# Editing a nanobody against a RidA family protein

The target is a RidA family protein from Ruminococcus.

Target sequence: MDFERVNIKGGSAYEDVAGYSRIVKAGPFVYVSGTTSVTPEGTVYGEGDPYEQAKYIFNKLVGLLEENGVSREEVVKVNIFATKSSYNNEITRAYSEYFKESRPCCTWIGIKELNRPTQLVEIEMQAIVGAKA

Starting nanobody, numbered sequentially rather than by an antibody scheme: QVQLQESGGGLVQAGGSLRLSCAASGRVTPDMIMGWYRQAPGKERELVATIFGDGSTKYADSVRGRFTIARDNAKNTVYLQMNSLNPEDTAVYYCNALEKPKYPSDVFQYWGQGTQVTVSS

The predicted pose of the binder on its target:
């Protein structure tokens, strides 16, 4: 069985430099690279605000998935990496606004740091086309 | 916080040469990853050449041997020497700067406004 594969850019030039995609669709299987709230202008959206950062990331990734034929109801796994446990309630609030109905698997762990102290959370996802909740 | 301005584009006959310049200002550091991208009408923007903080370089297959990227840290300027140009090199050329990441993750970037290169047959 040969899956059709599509590599989808997310707007970061580092994708081209390092050789990675924001999203890969391989048949029904969809993989989304870790993403923070860095804007195309090179700033951090939602500085100091873990809710706004998580919401920005979800809007960006869900939007890109939908543009490419993948609905949020087809997301089956969300991985969340946060730099402090004190962000838990705010990040959970943003997550629930997008996923409380479809209830994907979710991993949430604390990490030491991201590229800048102003980046509070990084999120990656997996989806399966046809697996609507 | 970093501004990039391209210059040096223009009209040139096939087989000719051009040198593009990208002047960087603001919080520019010598370890930033600098690069040239191009976008032809109706096509996606594509990587042409990269120069890393240690001076190493990387080129797209379509330009290898014809284009050379170079960097002058004293002037915060990156150059693209384009030789043996052909009509397929016609595009808007963009300079890009990437902050060196501590981790291979979402990376901060800056773009110039672009300079047109047109190669006539």
């Amino acid at each position: 069985m040969d899956f059709e594969r599509v590599n989808i850019k997310g707007g970061s030039a580092y994708e081209d430099v390092a050789g990675y995609s924001r999203i890969v669709k391989a048949g029904p299987f969809v993989y989304v690279s870790g993403t923070t709230s860095v804007t195309p202008e090179g700033t951090v959206y939602g500085e100091g605000d873990p809710y706004e950062q998580a919401k920005y990331i979800f809007n960006k990734l869900v939007g890109l998935l939908e543009e490419n034929g993948v609905s949020r109801e087809e997301v089956v796994k969300v991985n969340i990496f946060a730099t402090k446990s004190s962000y838990n309630n705010e990040i959970t609030r943003a997550y629930s606004e997008y996923f409380k109905e479809s209830r994907p698997c979710c991993t949430w762990i604390g990490i030491k740091e991201l590229n800048r102290p102003t980046q509070l959370v990084e999120i990656e996802m997996q989806a399966i086309v046809g697996a609507k909740a | 916080q970093v501004q990039l301005q391209e210059s040096g584009g223009g009209l040139v006959q096939a087989g000719g040469s051009l040198r593009l310049s990208c002047a960087a200002s603001g919080r520019v550091t010598p370890d930033m990853i600098m690069g040239w991208y191009r976008q032809a009408p109706g096509k996606e923007r594509e990587l042409v050449a990269t120069i890393f903080g240690d001076g190493s370089t990387k080129y797209a297959d379509s330009v290898r041997g014809r284009f050379t990227i170079a960097r002058d840290n004293a002037k915060n300027t990156v150059y693209l020497q384009m030789n043996s140009l052909n009509p397929e090199d016609t595009a808007v050329y963009y300079c890009n700067a990437l902050e060196k990441p501590k981790y291979p993750s979402d990376v901060f970037q800056y773009w110039g406004q672009g300079t047109q290169v047109t190669v006539s047959s």

All structures and outcomes here are computed predictions, and none has been checked by experiment.

## Mutant 1: Asp106Arg

What happens when Asp106, in the binder's CDR3 loop, becomes arginine?

Result: The mutant is a much poorer predicted binder than the starting design, which remains the current lead. Asp106 forms a salt bridge with target Arg22, hydrogen-bonds to target Thr36 and rests against target Thr35. Arginine trades these for contacts with target Val38 and Thr39, and its positive charge is probably repelled by nearby target Arg22 and Lys60.

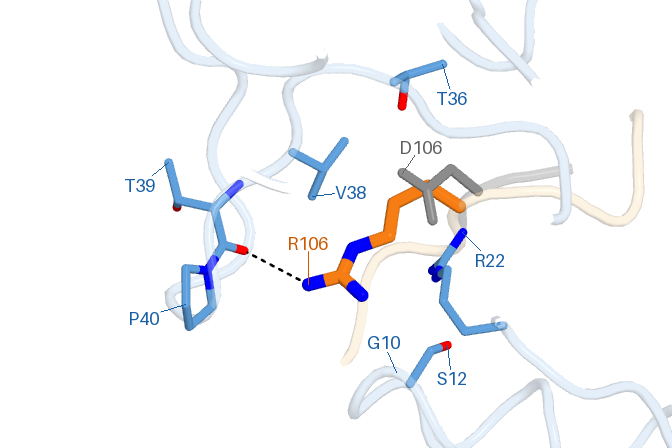
Asp106Arg, with the old side chain in gray, the new one in orange, and target residues including Arg22 and Thr36 in blue. Only one of the repeated predictions is pictured each time, with dashes for its possible hydrogen bonds; a bond that most other predictions lack is treated as absent in the text.

## Mutant 2: Lys58Tyr and Leu98His

How does the binder fare with tyrosine at CDR2 position 58 and histidine at CDR3 position 98?

Result: It comes out about level in the prediction, and neither edit is kept. Tyr58 loses lysine's hydrogen bond to the backbone of target Val17. Leu98 touches target Ala13, Tyr14 and Val17, whereas histidine retains only Tyr14. The lost contacts may be dispensable, or offset by a new hydrogen bond from the binder's Ser105 backbone to target Tyr20.

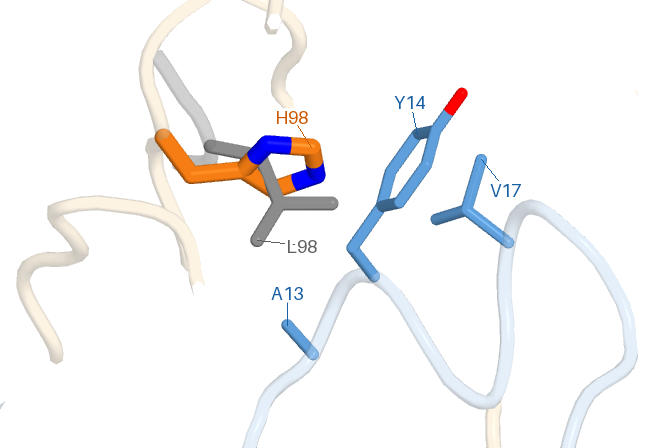
Leu98His beside target Ala13, Tyr14 and Val17.

## Mutant 3: Lys102Glu and Asp106Lys

What follows from reversing the charges at CDR3 positions 102 and 106?

Result: This mutant falls far behind the current lead in the prediction. It cannot be placed reliably on the target, so its contacts are unknown. In the lead, Lys102 pairs with target Glu113 and Asp106 with target Arg22, so the edits plausibly turn two attractions into repulsions.

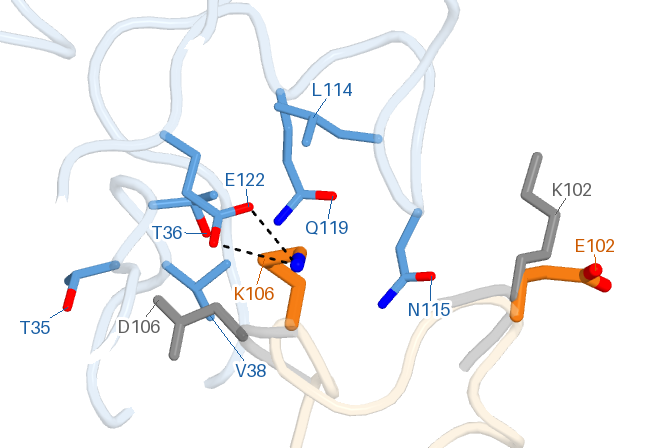
Lys102Glu and Asp106Lys with target Thr36, Asn115 and Glu122.

## Mutant 4: Ser105Asp

Does an aspartate in place of CDR3 Ser105 make a difference?

Result: Predicted binding is about unchanged, and serine stays. Its hydroxyl hydrogen-bonds to target Glu122. Aspartate brings a negative charge near that glutamate, but bonds to target Asn115 and, through its backbone, to target Tyr20. The gains and the repulsion may cancel.

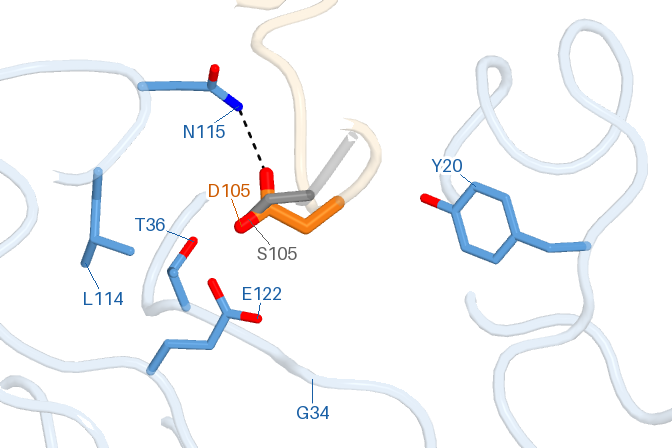
Ser105Asp among target Tyr20, Asn115 and Glu122.

## Mutant 5: Leu98Arg

How does arginine compare with leucine at binder position 98?

Result: It makes a far poorer predicted binder, for which no dependable bound arrangement emerges. Leucine lies against a largely nonpolar patch formed by target Ala13, Tyr14 and Val17. Histidine appears tolerated here, so the likely difficulty is arginine's length and full positive charge.

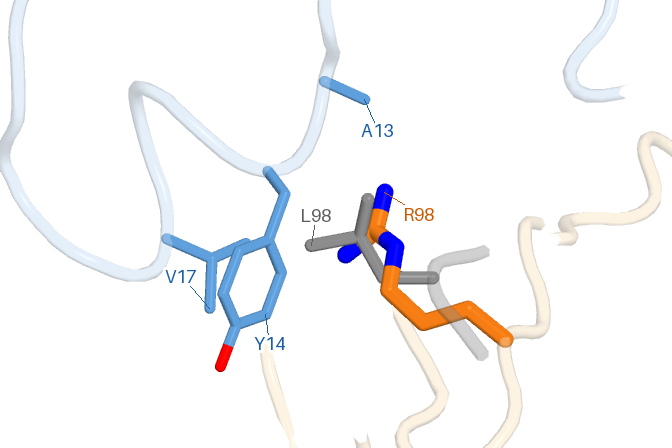
Leu98Arg with target Ala13, Tyr14 and Val17.

## Mutant 6: Ile33Val and Asp106Thr

What is the effect of valine at CDR1 position 33 together with threonine at 106?

Result: The pair comes out behind in the prediction. The shorter Val33 loses isoleucine's contact with target Tyr14. Thr106 still touches target Thr35 and hydrogen-bonds to target Thr36, but being neutral it cannot form the salt bridge with target Arg22. Either loss could contribute.

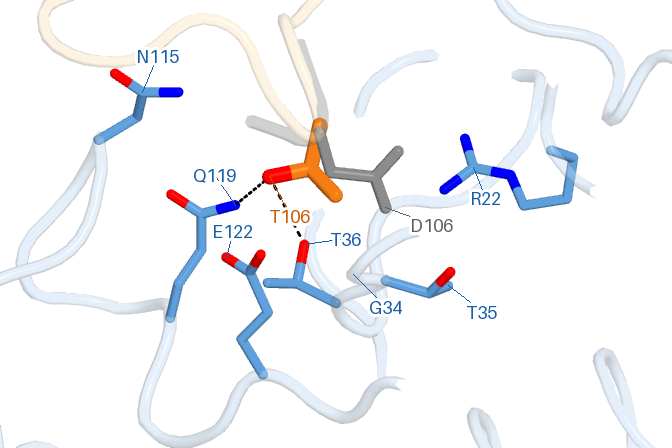
Asp106Thr near target Arg22, Thr35 and Thr36.

## Mutant 7: Asp106Tyr and Val107Ile

Where does the binder stand with tyrosine at 106 and isoleucine next door at 107?

Result: It is a poorer predicted binder than the current lead. Ile107 touches target Tyr14 just as valine does. Tyr106 leans on target Ser12 and Val38, giving up aspartate's bonds to target Arg22 and Thr36. That loss is the likelier cause, though the edits are not separated.

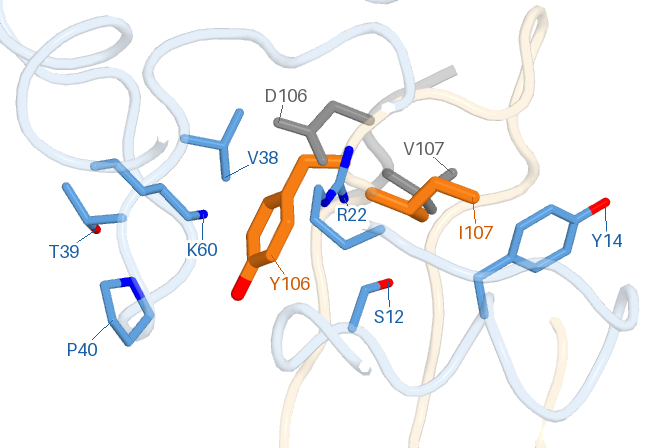
Asp106Tyr and Val107Ile with target Ser12, Tyr14, Arg22 and Val38.

## Mutant 8: Val107Glu and Phe108Tyr

What if CDR3 becomes more polar, with glutamate at 107 and tyrosine at 108?

Result: The prediction puts this mutant behind. Glu107 adds hydrogen bonds to target Ser12 and the backbone of target Tyr14. Phe108 spans target Val38, Gly42, Thr43, Val44, Arg116 and Gln119; tyrosine keeps only Val44 and Arg116 while bonding to target Thr118. Binder Ser105 also switches from target Glu122 to Asn115. The new bonds may not repay the cost of taking polar groups out of water.

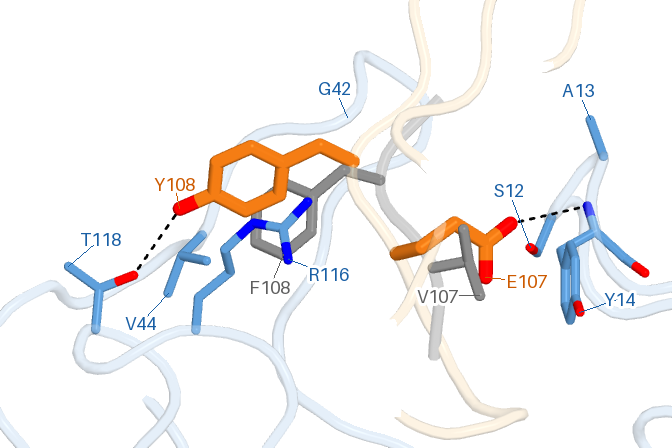
Val107Glu and Phe108Tyr with target Ser12, Tyr14, Val44 and Thr118.

## Mutant 9: Phe108Pro

How does proline compare with phenylalanine at binder position 108?

Result: The mutant is a better predicted binder and becomes the current lead. Of phenylalanine's broad contacts, proline keeps only target Arg116. Elsewhere, binder Glu44 gains a salt bridge with target Lys9, binder Glu99 settles against target Arg116, and the binder's Asp106 backbone bonds to target Gln119, although some packing by Asp106 and Val107 is lost. Proline restricts the backbone and may hold CDR3 in a favorable shape.

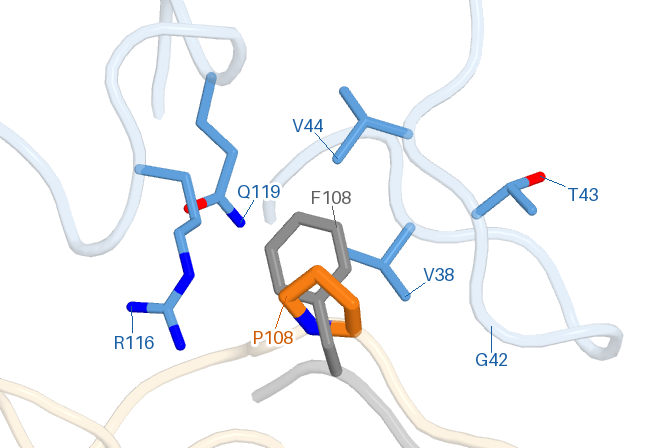
Phe108Pro beside target Val38, Val44 and Arg116.

## Mutant 10: Asp106Arg

With Pro108 in place, what does arginine at binder position 106 do?

Result: It comes out far behind the current lead in the prediction. Aspartate's bonds to target Arg22, Thr36, Asn115 and Gln119 disappear. Arginine lies against target Ser12 and Val38, again close to target Arg22 and Lys60, which suggests the same charge conflict as before.

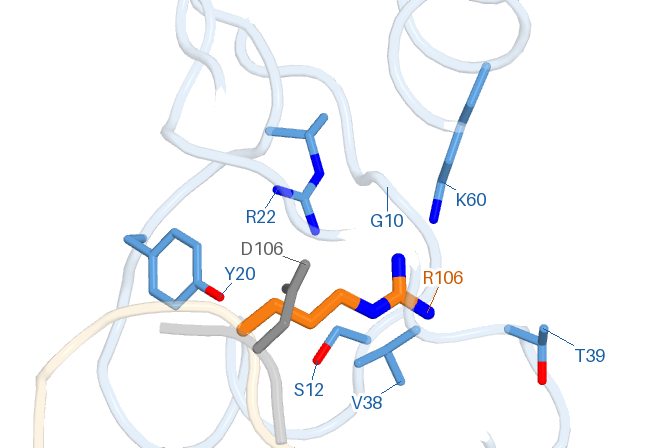
Asp106Arg with target Ser12, Arg22, Val38 and Lys60.

## Mutant 11: Leu98Met and Pro108Trp

What comes of methionine at binder position 98 and tryptophan at 108?

Result: Together they give a poorer predicted binder. Met98 adds contact with target Val17, while Trp108 reaches target Val44 and hydrogen-bonds to the backbone of target Gly42. However, the backbones of binder Ser105 and Asp106 lose their bonds to target Asn115 and Gln119, respectively. The added bulk may come at the expense of the loop's fit.

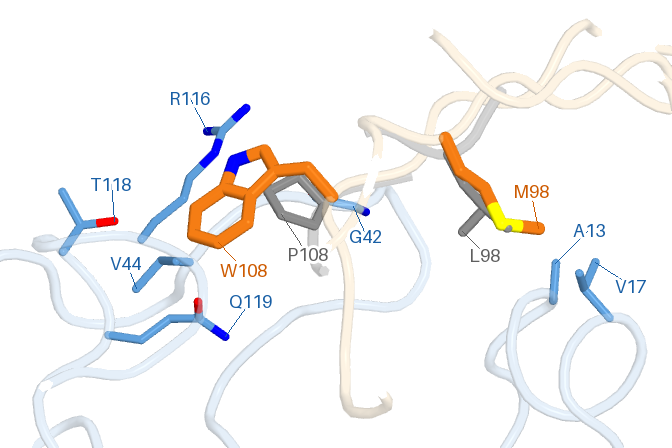
Leu98Met and Pro108Trp with target Val17, Gly42, Val44 and Arg116.

## Mutant 12: Lys100Asn and Gln109Asn

How does the binder respond to asparagine at CDR3 positions 100 and 109?

Result: It comes out ahead in the prediction, and both edits join the current lead. Position 100 keeps its backbone bond to target Arg116. The shorter Asn109 keeps a backbone-to-backbone bond with target Gly42 but loses glutamine's bonds to target Gly11 and Ala13. Binder Asp106 gains bonds to target Ser12 and Tyr20 while losing one to the target's Thr36 backbone, and binder Trp111 meets target Glu41. The benefit may be indirect, and neither edit can be credited alone.

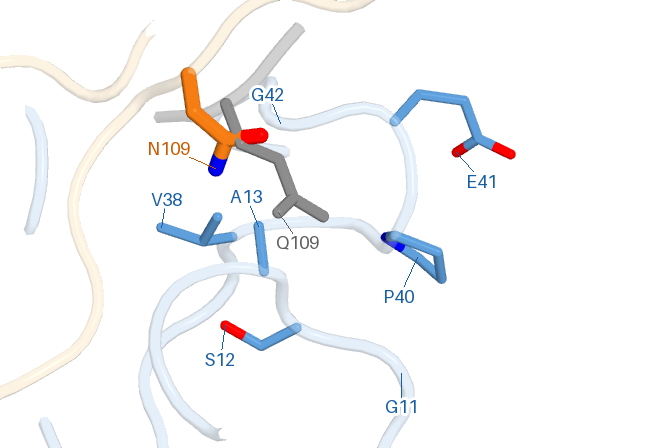
Gln109Asn near target Gly11, Ala13 and Gly42.

## Mutant 13: Leu98Phe and Asn100Gly

What changes with phenylalanine at binder position 98 and glycine at 100?

Result: This is a poorer predicted binder than the current lead. Phe98 touches the same target residues as leucine, Tyr14 and Val17. Gly100 loses the backbone bond to target Arg116, though binder Glu99 picks one up. The contacts explain little; glycine's flexibility or the ring's bulk could be responsible.

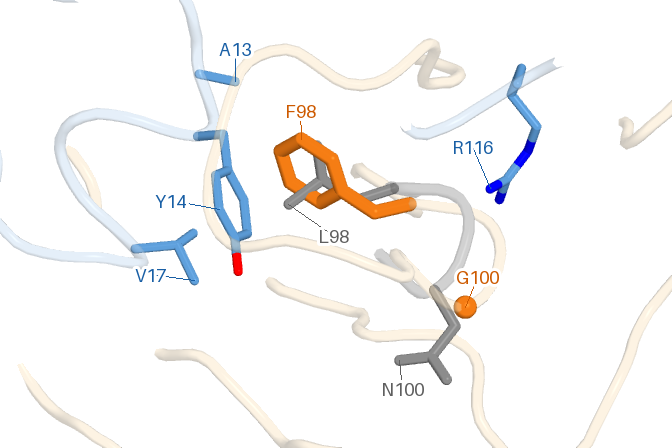
Leu98Phe and Asn100Gly with target Tyr14, Val17 and Arg116.

## Mutant 14: Asn109Lys

How does lysine fare in place of binder Asn109?

Result: The mutant lands far behind in the prediction, and its position on the target is uncertain. Asn109 sits backbone to backbone with target Gly42. A long, charged side chain may disturb an approach that neutral asparagine and glutamine both allow.

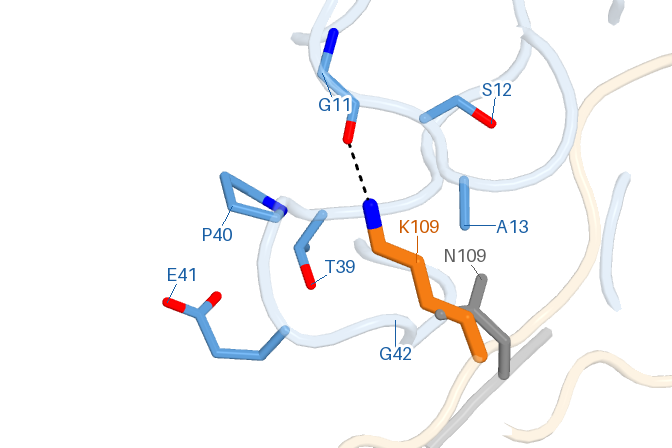
Asn109Lys with target Pro40, Glu41 and Gly42.

## Mutant 15: Pro108Phe

What happens if binder position 108 now returns to phenylalanine?

Result: The reversal gives a much poorer predicted binder. The ring regains its broad contacts, including target Val38, Thr43 and Val44, but binder Asn100 loses its backbone bond to target Arg116 and binder Asp106 its bond to target Ser12. Loop shape again seems to matter more than the surface this side chain covers.

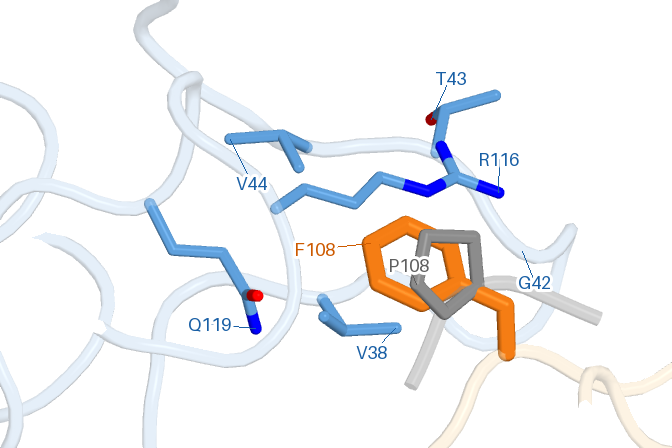
Pro108Phe among target Val38, Thr43, Val44 and Arg116.

## Mutant 16: Thr50Ser and Pro104Val

What do serine at CDR2 position 50 and valine at CDR3 position 104 bring?

Result: They make a better predicted binder, which becomes the current lead. Position 50 only grazes target Val17 with either side chain. Pro104 scarcely reaches target Tyr14, whereas valine rests against target Tyr20, a suitable aromatic partner for its nonpolar branches. Binder Ile33, Lys58 and Pro108 also gain contacts with target Val17, Asp16 and Val44, respectively. Val104 is the more visible change, but its effect is not isolated.

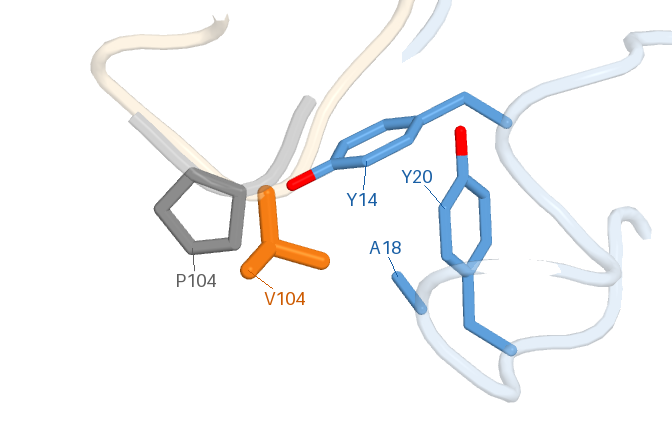
Pro104Val beside target Tyr14, Ala18 and Tyr20.

## Mutant 17: Pro101Arg

What is the effect of replacing CDR3 Pro101 with arginine?

Result: The prediction places the mutant far behind the current lead. Arginine keeps proline's contact with target Tyr14 and adds a hydrogen bond to it, while binder Val107 loses touch with target Asn115. These contacts do not explain so large a drop; the loop may depend on proline's rigidity here.

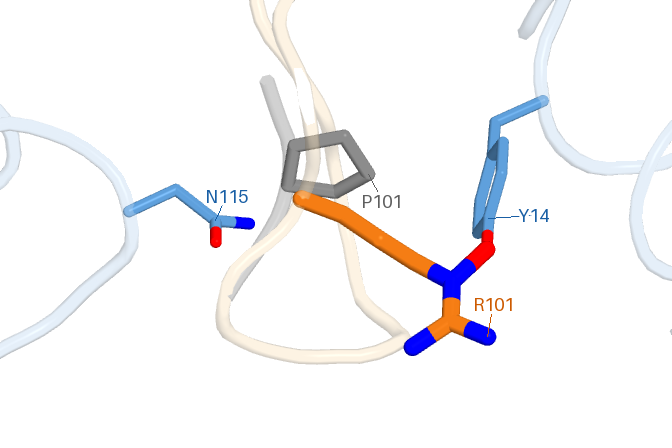
Pro101Arg with target Tyr14 and Asn115.

## Mutant 18: Pro108Ala

How does a small alanine compare with proline at binder position 108?

Result: Alanine gives a poorer predicted binder, so proline stays. Proline lies against target Val44 and Arg116, while alanine only brushes target Val38 and Gly42. Since both smaller and larger replacements trail proline, its compact ring and constrained backbone probably matter more than size alone.

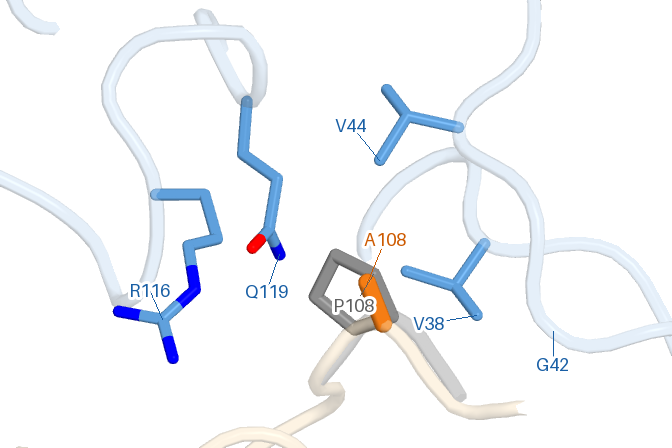
Pro108Ala near target Val38, Gly42, Val44 and Arg116.

## The final design

Mutant 16 is the best design overall and a far better predicted binder than the start, with a confidently modelled interface. It carries Thr50Ser, Lys100Asn, Pro104Val, Phe108Pro and Gln109Asn.

Final sequence: QVQLQESGGGLVQAGGSLRLSCAASGRVTPDMIMGWYRQAPGKERELVASIFGDGSTKYADSVRGRFTIARDNAKNTVYLQMNSLNPEDTAVYYCNALENPKYVSDVPNYWGQGTQVTVSS

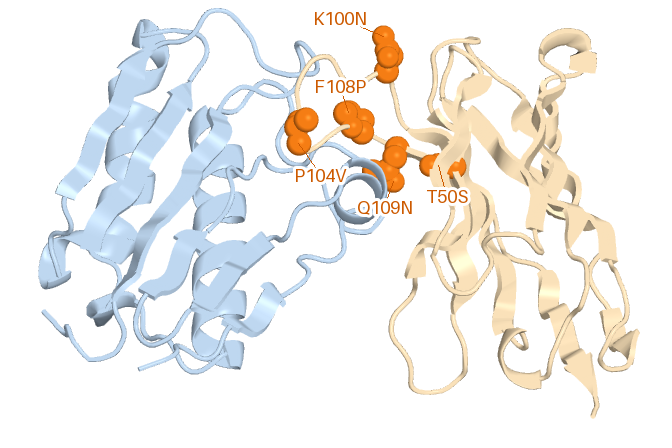
The whole final complex, with the target in pale blue, the binder in pale orange and the side chains that differ from the start as orange spheres.

## What this target wants from a binder

The predictions favor an interface carried mainly by CDR3, with aspartate at 106 facing target Arg22 and Thr36. Binder Glu99 and Lys102 supply matching charges for target Arg116 and Glu113, and binder Tyr103 lies along target Glu113, Leu114 and Asn115.

They also favor nonpolar cover for the target helix bearing Ala13, Tyr14 and Val17, provided by binder Ile33, Tyr37, Leu47, Phe52, Leu98 and Val107. Proline is preferred at binder positions 101 and 108. Valine at 104 with serine at 50, and asparagines at 100 and 109, are supported only as pairs.

The predictions argue against positive side chains at binder positions 98, 101, 106 and 109, against giving up Asp106, and against exchanging Pro108 for an aromatic residue or alanine. Extra contacts appear to help little when they disturb the fit of the rest of the loop.